Scientist: The target is ATP synthase subunit delta 2 from Brachyspira hyodysenteriae.

Target sequence: MDPIAENILSDLKKEVLREVTREKASRFSRIVKNESSAKNYAKAMFDIASDIGKIEVIKSDLNVVYSSLLVDNDIFNFFKSSFIDGHLRMRILKKIYADKILEETFNLIAILVERDMINILFAIIVEYENLCNEYYNIIVVKITTASNMTDTEDMNKLKDHITNMISDKDIHFTFNIDENIIGGVVIEVEDVVYDYSVRRLLTELKSSISENN

Starting minibinder: SRESARKLLRLVMKYDPEFQRLLDDDSLSIETQEEILREYFKGHAPEEIIEEMVEIFVEMKEEREQ

A model of the two together, with the target as the first chain:
């Protein structure tokens, strides 16, 4: 993969994740229904990509399409449009992407556009990446601290400890700063949260001294 | 709507080089360019949207001449 493309995709991945967080509170019910559909589409795409030996290429293609929606509002508005027929929609879609992505990726995008489901593309990408991580035996560990500790000796010892506890897998650490935890650390391993923050300690102390409900 | 027509015209001008070339070709009369635009969308978009795109195109040509 081109090193410049990796840097662009990494930066866009951060922005895409931030965008999903901002939208969840305002559109929760619609997002929940679309997440079920997103898992099905991601599974289908992963199976196709695996069969043709192009898992990483299709991952890159999906990110190219999504990044174009973030950068070019005219593409985004076109994908949400319902007033043009399918033939014109397909012709324009081909003009945008035909030489930029694999036919398999194009077919998925065309289906999403035809079914008015382009809104779930980000959720599809997230689920596709989860399937990639499972396939490559990668565990993502998110470490949240109140201040930047990423290059400290204490952080390196923590990473080493986690690595030793999770044998036989590759670990990808991600780091987050959240001053609201006050101090300590919050460690997320897949869907399990280990909250060693000062915020939790204070919450538990307050709860244990409450008298009546 | 006129906003939808403007966005569609901008998108096709941006991503279809052949369409862009024809509508930017100063050797063609504006009437010819209007017909090219109409034929591109005929049968595929609502006639109201097509005529709004033609109006927007004419306005864009007039602004460029300033």
């Amino acid at each position: 993969m081109d090193p410049i493309a990796e840097n662009i995709l990494s930066d866009l991945k951060k922005e895409v994740l931030r965008e999903v967080t901002r939208e969840k509170a305002s559109r929760f019910s619609r997002i929940v229904k679309n997440e079920s559909s997103a898992k099905n589409y991601a599974k289908a795409m992963f199976d196709i990509a695996s069969d043709i030996g192009k898992i990483e290429v299709i991952k890159s293609d999906l990110n190219v399409v999504y990044s174009s929606l973030l950068v070019d509002n005219d593409i985004f508005n076109f994908f949400k449009s319902s007033f043009i027929d399918g033939h014109l929609r397909m012709r324009i879609l081909k003009k945008i992407y035909a030489d930029k992505i694999l036919e398999e990726t194009f077919n998925l995008i065309a289906i999403l556009v035809e079914r008015d489901m382009i809104n779930i593309l980000f959720a599809i990408i997230v689920e596709y990446e989860n399937l990639c991580n499972e396939y490559y035996n990668i565990i993502v560990v998110k470490i949240t601290t109140a201040s930047n500790m990423t290059d400290t000796e204490d952080m390196n010892k923590l990473k080493d400890h986690i690595t030793n506890m999770i044998s036989d897998k590759d670990i990808h650490f991600t780091f987050n700063i959240d001053e609201n935890i006050i101090g300590g650390v919050v460690i997320e391993v897949e869907d399990v949260v280990y909250d060693y923050s000062v915020r939790r300690l204070l919450t538990e102390l307050k709860s244990s001294i409450s008298e009546n409900n | 709507s006129r906003e939808s027509a403007r966005k569609l015209l901008r998108l096709v001008m941006k991503y279809d080089p052949e369409f862009q070339r024809l509508l930017d070709d100063d050797s063609l009369s504006i009437e010819t360019q209007e017909e090219i635009l109409r034929e591109y969308f005929k049968g595929h978009a609502p006639e109201e949207i097509i005529e709004e795109m033609v109006e927007i195109f004419v306005e864009m040509k007039e602004e460029r001449e300033q």

All structures and binding outcomes here are computed predictions, not laboratory measurements.

The first round is binder Leu8Trp. Leu8, in helix 1, rests against target Phe83. What happens?

Colleague: The variant is predicted to bind worse, so the start remains the working design. No reliable bound arrangement emerges; perhaps tryptophan is too bulky here.

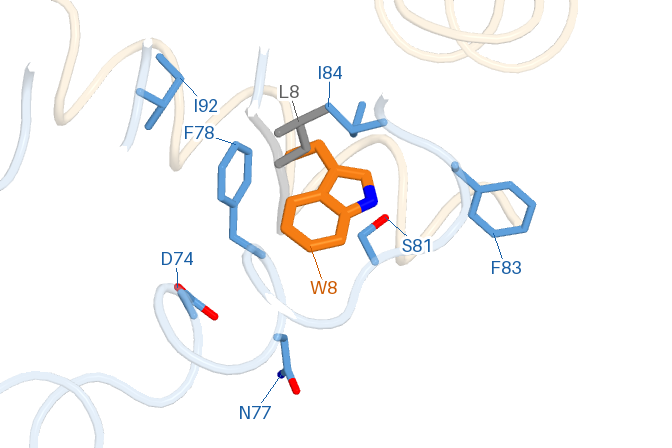
Leu8Trp near target Phe78, Phe83 and Ile84, with the old side chain gray, the new one orange and target residues blue. In every panel, a dashed line is a polar contact in that particular model; some don't hold up in repeat predictions, and the text doesn't count them.

Scientist: What about Leu11Ile? Binder Leu11, also in helix 1, touches target Asp74, Ile75 and Phe78.

Colleague: This is predicted to bind far better and becomes the working design. Ile11 keeps the same partners, while binder Arg10 gains a salt bridge to target Asp72 and binder Tyr40 trades a hydrogen bond to target Arg91 for packing against Leu88. Branching closer to the backbone may fit this largely hydrophobic patch more snugly.

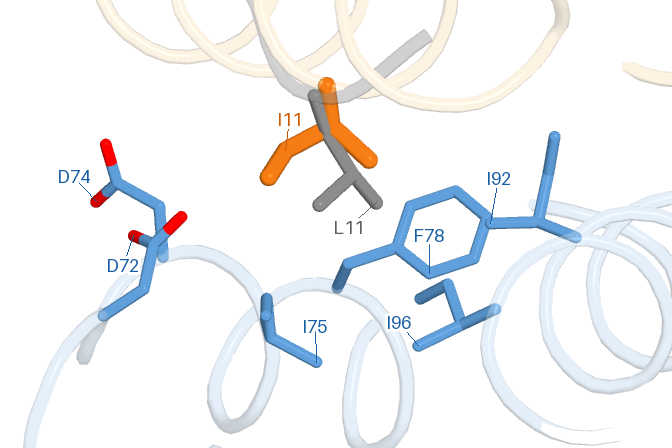
Leu11Ile beside target Asp74, Ile75 and Phe78.

Scientist: Next come Tyr15Asp and His44Tyr. Binder Tyr15 hydrogen-bonds to target Asp72 and touches Ile75 and Ile96. His44, in a binder loop, lies against target Asp85 and Leu88, hydrogen-bonding to Asp85 through backbone and side chain.

Colleague: The pair is predicted to bind far worse and is dropped. Its placement is uncertain. Putting a charge beside the target's isoleucines could be costly, but either mutation may be responsible.

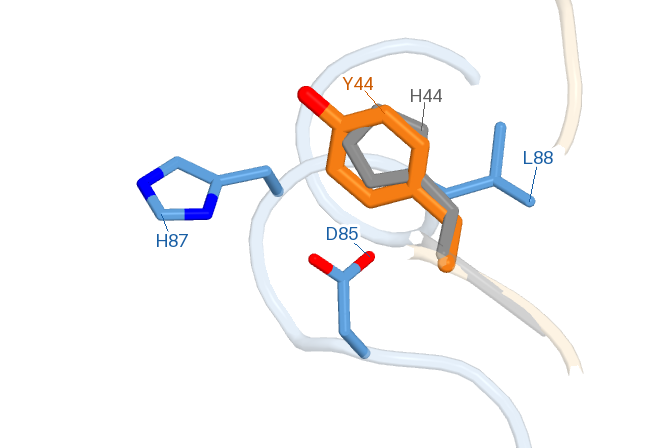
His44Tyr laid onto the earlier pose, near target Asp85, His87 and Leu88.

Scientist: And Lys7Arg? Binder Lys7, in helix 1, packs against target Asp74 and forms a salt bridge with it.

Colleague: Lysine stays, because the variant is predicted to bind worse. Arg7 meets target Asn77 instead, and binder Arg10 loses its bridge to target Asp72. The charge is unchanged, so side-chain geometry probably matters.

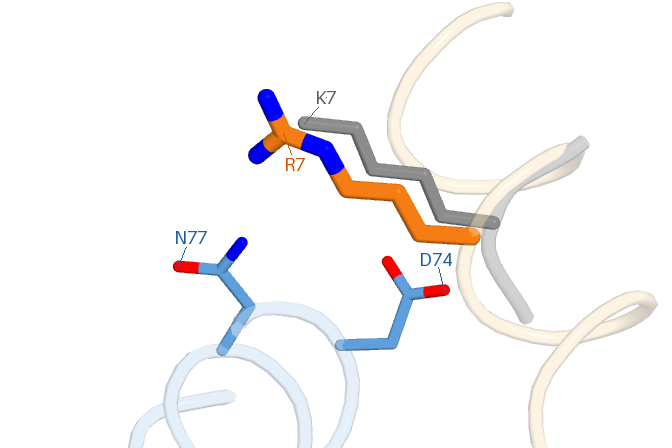
Lys7Arg with target Asp74 and Asn77.

Scientist: How about Leu8Ile with Leu28Tyr? Binder Leu8 now touches target Phe78 and Ile84, while Leu28, in a binder loop, has no consistent partner.

Colleague: With both, the design is predicted to bind better, and they carry forward. Ile8 keeps those neighbours, Tyr28 makes no stable contact, and binder Val12 gains target Phe78. Improved hydrophobic packing along helix 1 is plausible, though neither mutation can be credited alone.

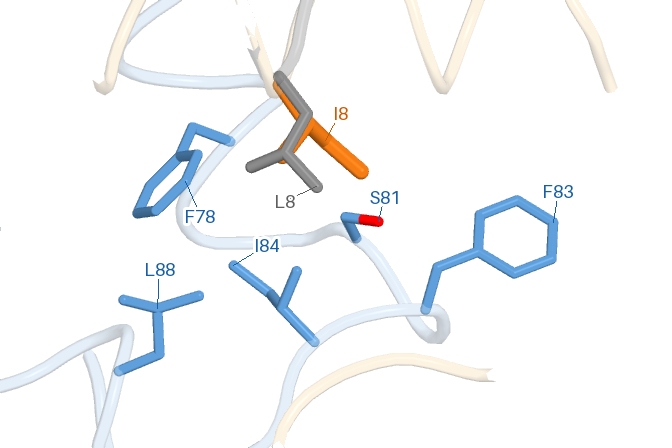
Leu8Ile near target Phe78, Phe83 and Ile84.

Scientist: What does His44Val do to the binder histidine that bonds to target Asp85 and leans on Leu88?

Colleague: That variant is predicted to bind far worse, so histidine remains. Val44 keeps the backbone hydrogen bond and both packing partners but loses the side-chain bond, and binder Ile49 leaves target Phe83. A short, branched side chain may fill this site poorly.

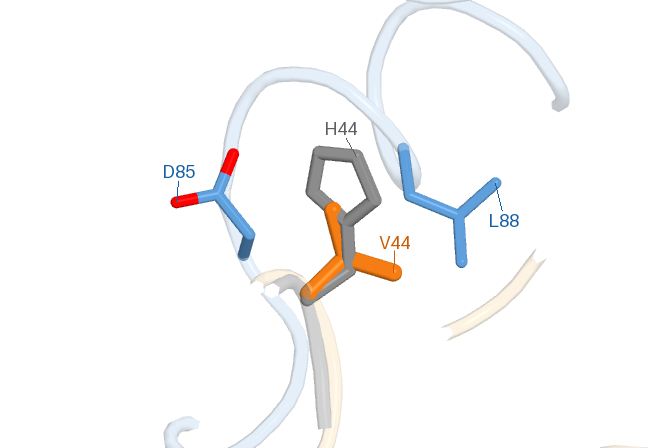
His44Val by target Asp85 and Leu88, with the old binder laid onto the new pose.

Scientist: This round pairs Asp16Leu and Ala45Ile, both in binder loops. Asp16 forms salt bridges with target Arg91 and Lys95, and Ala45 just grazes target Phe83.

Colleague: The combination is predicted to bind far worse and is set aside. Leu16 lies against target Arg91, Ile92 and Lys95, and Ile45 reaches target Leu88, but binder Val12 loses target Phe78 and Ile92. The new packing may not repay the loss of aspartate's charge pairing, although the two effects cannot be separated.

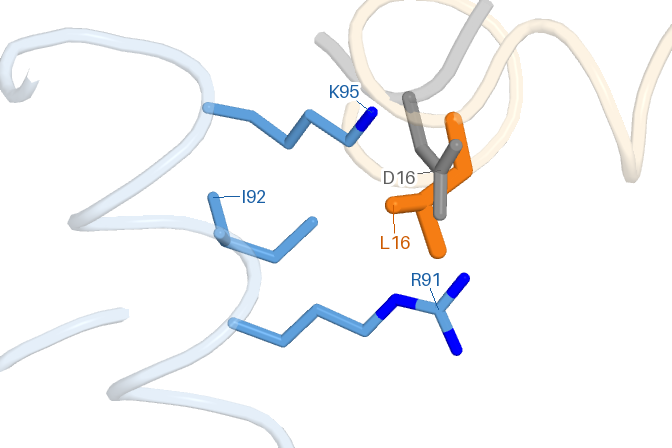
Asp16Leu among target Arg91, Ile92 and Lys95.

Scientist: Suppose binder His44, still against target Asp85 and Leu88, takes the mutation His44Gln.

Colleague: Then the design is predicted to bind far worse, and the mutation is discarded. Gln44 retains the backbone bond and local packing without reproducing histidine's side-chain bond. Binder Ser4 and Ile49 lose target Phe83, and binder Tyr15 loses its bond to target Asp72. Polarity alone apparently does not suffice here.

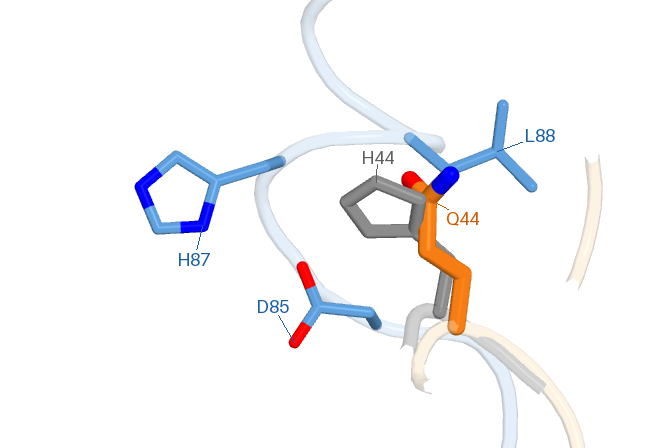
His44Gln with target Asp85, His87 and Leu88.

Scientist: And Lys14Tyr plus His44Thr? Binder Lys14, in helix 1, forms a salt bridge with target Asp72, and His44 has the same partners as before.

Colleague: This variant is predicted to bind far worse, and neither mutation is kept. There is no dependable pose to interpret. Tyrosine removes a charge facing an acidic patch, and threonine is shaped like valine, so either might contribute.

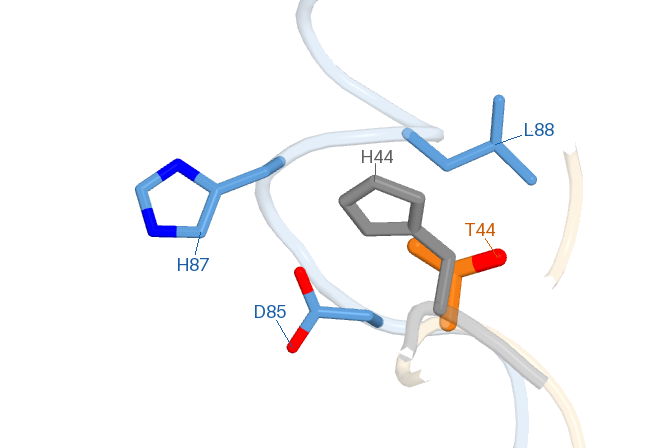
His44Thr near target Asp85, His87 and Leu88.

Scientist: Next are Ser1Trp and Gly43Arg. Ser1, at the binder's tip, only brushes target Phe83, and binder loop residue Gly43 hardly reaches target Asp85.

Colleague: The result is predicted to bind worse, leaving the working design unchanged. Trp1 settles against target Phe83, while Arg43 still scarcely meets Asp85. The contacts do not explain the decline, though losing glycine's flexibility could strain the loop.

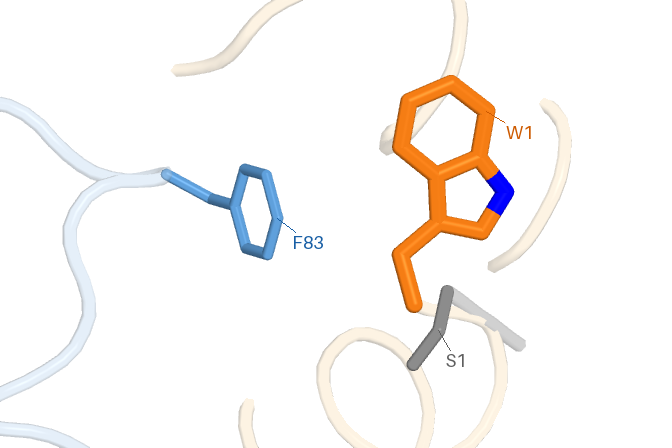
Ser1Trp beside target Phe83.

Scientist: What about Glu39Lys, in binder helix 3? Glu39 has no lasting contact with the target.

Colleague: It is predicted to bind about as well, and glutamate stays. Lys39 finds no steady partner either, which probably explains why reversing the charge matters so little.

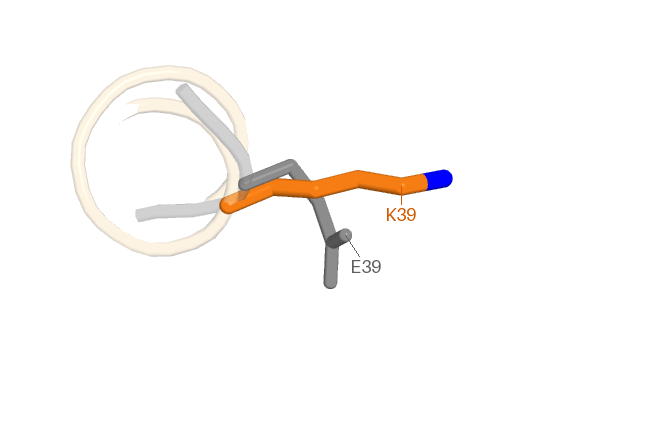
Glu39Lys, with no target residue close enough to be drawn.

Scientist: Now Ile8Tyr and Ile11Leu. Binder Ile8 touches target Phe78 and Ile84, and binder Ile11 touches target Asp74, Ile75 and Phe78.

Colleague: Both isoleucines stay, as this variant is predicted to bind far worse. The replacements keep those partners, but binder Arg10 loses its salt bridges to target Asp72 and Asp74. Undoing the earlier Leu11Ile gain probably contributes, so tyrosine's own effect is unclear.

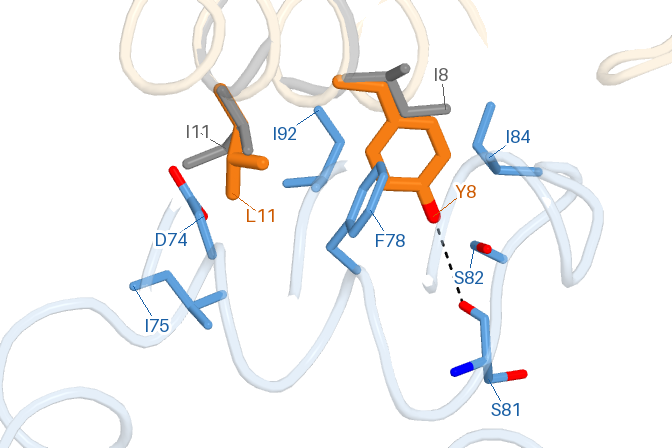
Ile8Tyr and Ile11Leu near target Asp74, Ile75, Phe78 and Ile84, with the old binder laid onto the new pose.

Scientist: How does His44Leu fare? Binder His44 still hydrogen-bonds to target Asp85 and packs against it and Leu88.

Colleague: The leucine variant is predicted to bind better and becomes the working design. Leu44 keeps the backbone bond and both packing partners. Binder Ile8, Tyr15 and Glu18 gain target Phe83, Ile92 and Leu12 respectively, although the contacts lost with glutamine are lost here too. Histidine's side-chain bond therefore seems dispensable. Leucine may compensate by reaching farther than valine while being more hydrophobic than glutamine.

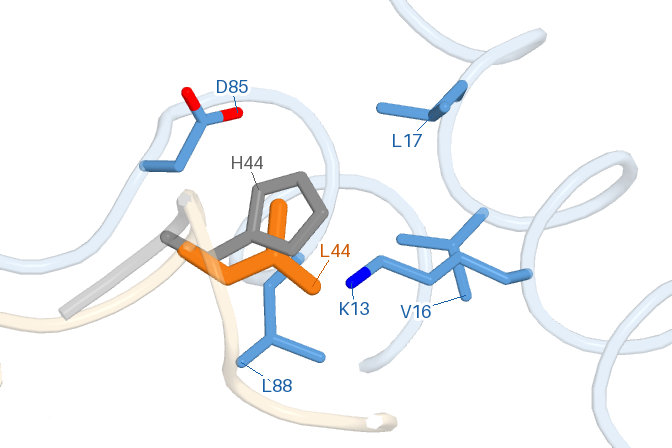
His44Leu near target Lys13, Val16, Leu17, Asp85 and Leu88, with the old binder laid onto the new pose.

Scientist: And Glu35Gln? In this working design, Glu35 of binder helix 3 rests on target Met1.

Colleague: Predicted binding is about the same, so the mutation is not adopted. Gln35 still touches Met1, though binder Ile36 no longer does. The contact at position 35 apparently needs no charge.

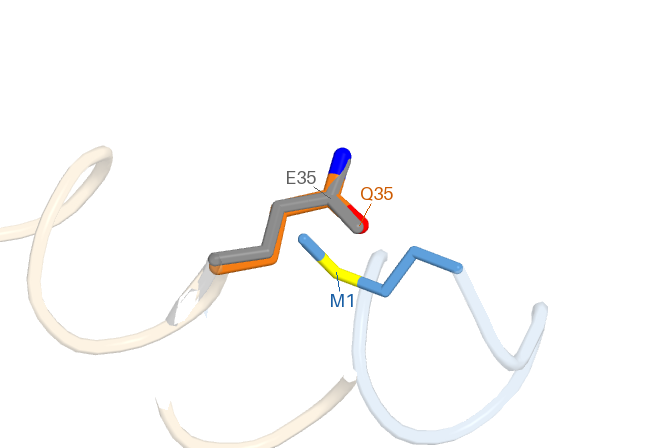
Glu35Gln beside target Met1.

Scientist: What about Tyr28Asn with Lys42Gln, both in binder loops? Tyr28 now lies against target Asp2 and Ala5, and Lys42 makes a backbone hydrogen bond to target Lys13.

Colleague: That design is predicted to bind far worse and is dropped. Neither new residue holds a steady contact, and the binder shifts. Its Tyr15, Asp16 and Glu18 lose their links to target Ile92, Arg91 and Leu12 respectively. One or both original residues may help seat the binder against the target's N-terminal region.

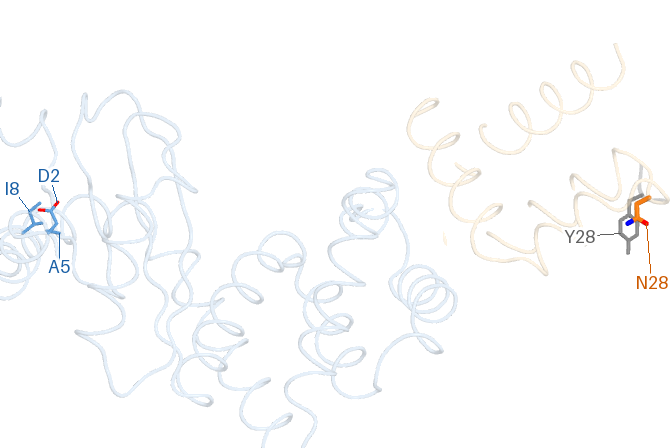
Tyr28Asn near target Asp2, Ala5 and Ile8.

Scientist: What does Glu39Lys do in this setting? Binder Glu39 now touches target Leu9 and makes a backbone hydrogen bond to Lys13.

Colleague: Again it is predicted to bind about as well, and Glu39 remains. Lys39 keeps those contacts and adds target Met1 and a salt bridge to Glu6. That bridge may barely offset the cost of taking both charges away from water.

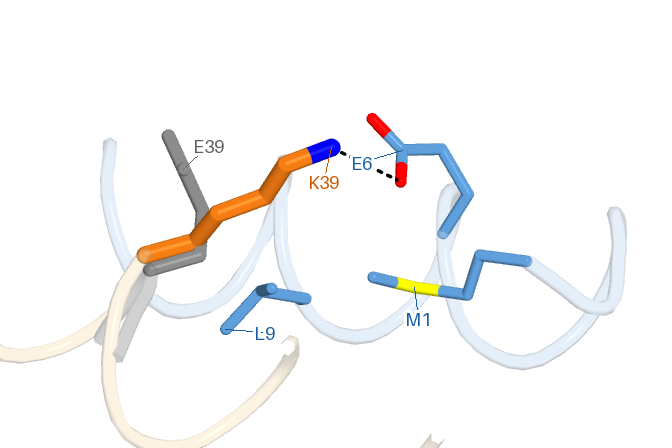
Glu39Lys with target Met1, Glu6 and Leu9.

Scientist: Which design comes out best overall?

Colleague: The one carrying Leu8Ile, Leu11Ile, Leu28Tyr and His44Leu. It is predicted to bind far better than the start, with a confidently modelled interface.

Final sequence: SRESARKILRIVMKYDPEFQRLLDDDSYSIETQEEILREYFKGLAPEEIIEEMVEIFVEMKEEREQ

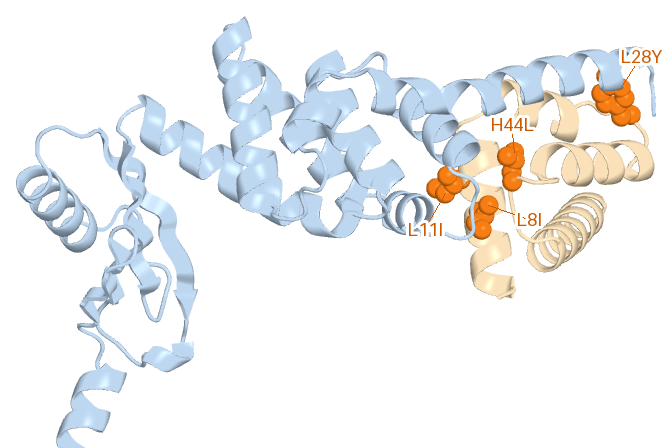
The whole final complex, with the target pale blue, the binder pale orange and side chains that differ from the start as orange spheres.

Scientist: So what does this target want from a binder?

Colleague: The predictions favor compact hydrophobic side chains on helix 1, with binder Ile8, Ile11 and Val12 covering target Ile75, Phe78, Phe83 and Ile84. Isoleucine at 11 has the clearest support. Alongside, binder Tyr15 covers target Ile75, Ile92 and Ile96. Complementary charges border this patch: binder Lys7, Arg10 and Lys14 face target Asp72 and Asp74, while binder Asp16 and Glu18 pair with target Arg91.

At binder position 44, the predictions favor leucine, with its backbone bonded to target Asp85 and its side chain against Leu88. Binder Tyr28 and Tyr40 extend aromatic packing onto the target's N-terminal region, while positions 35 and 39 tolerate the charge changes tried.

They disfavor tryptophan at binder position 8, arginine at 7, and valine or glutamine at 44. Removing the charges at 14 and 16 or the tyrosines at 15 and 28 also looks risky, though that evidence comes only from paired mutations. Added contacts alone do not reliably improve predicted binding; the gains here come with side chains that seem to fit the existing interface more closely.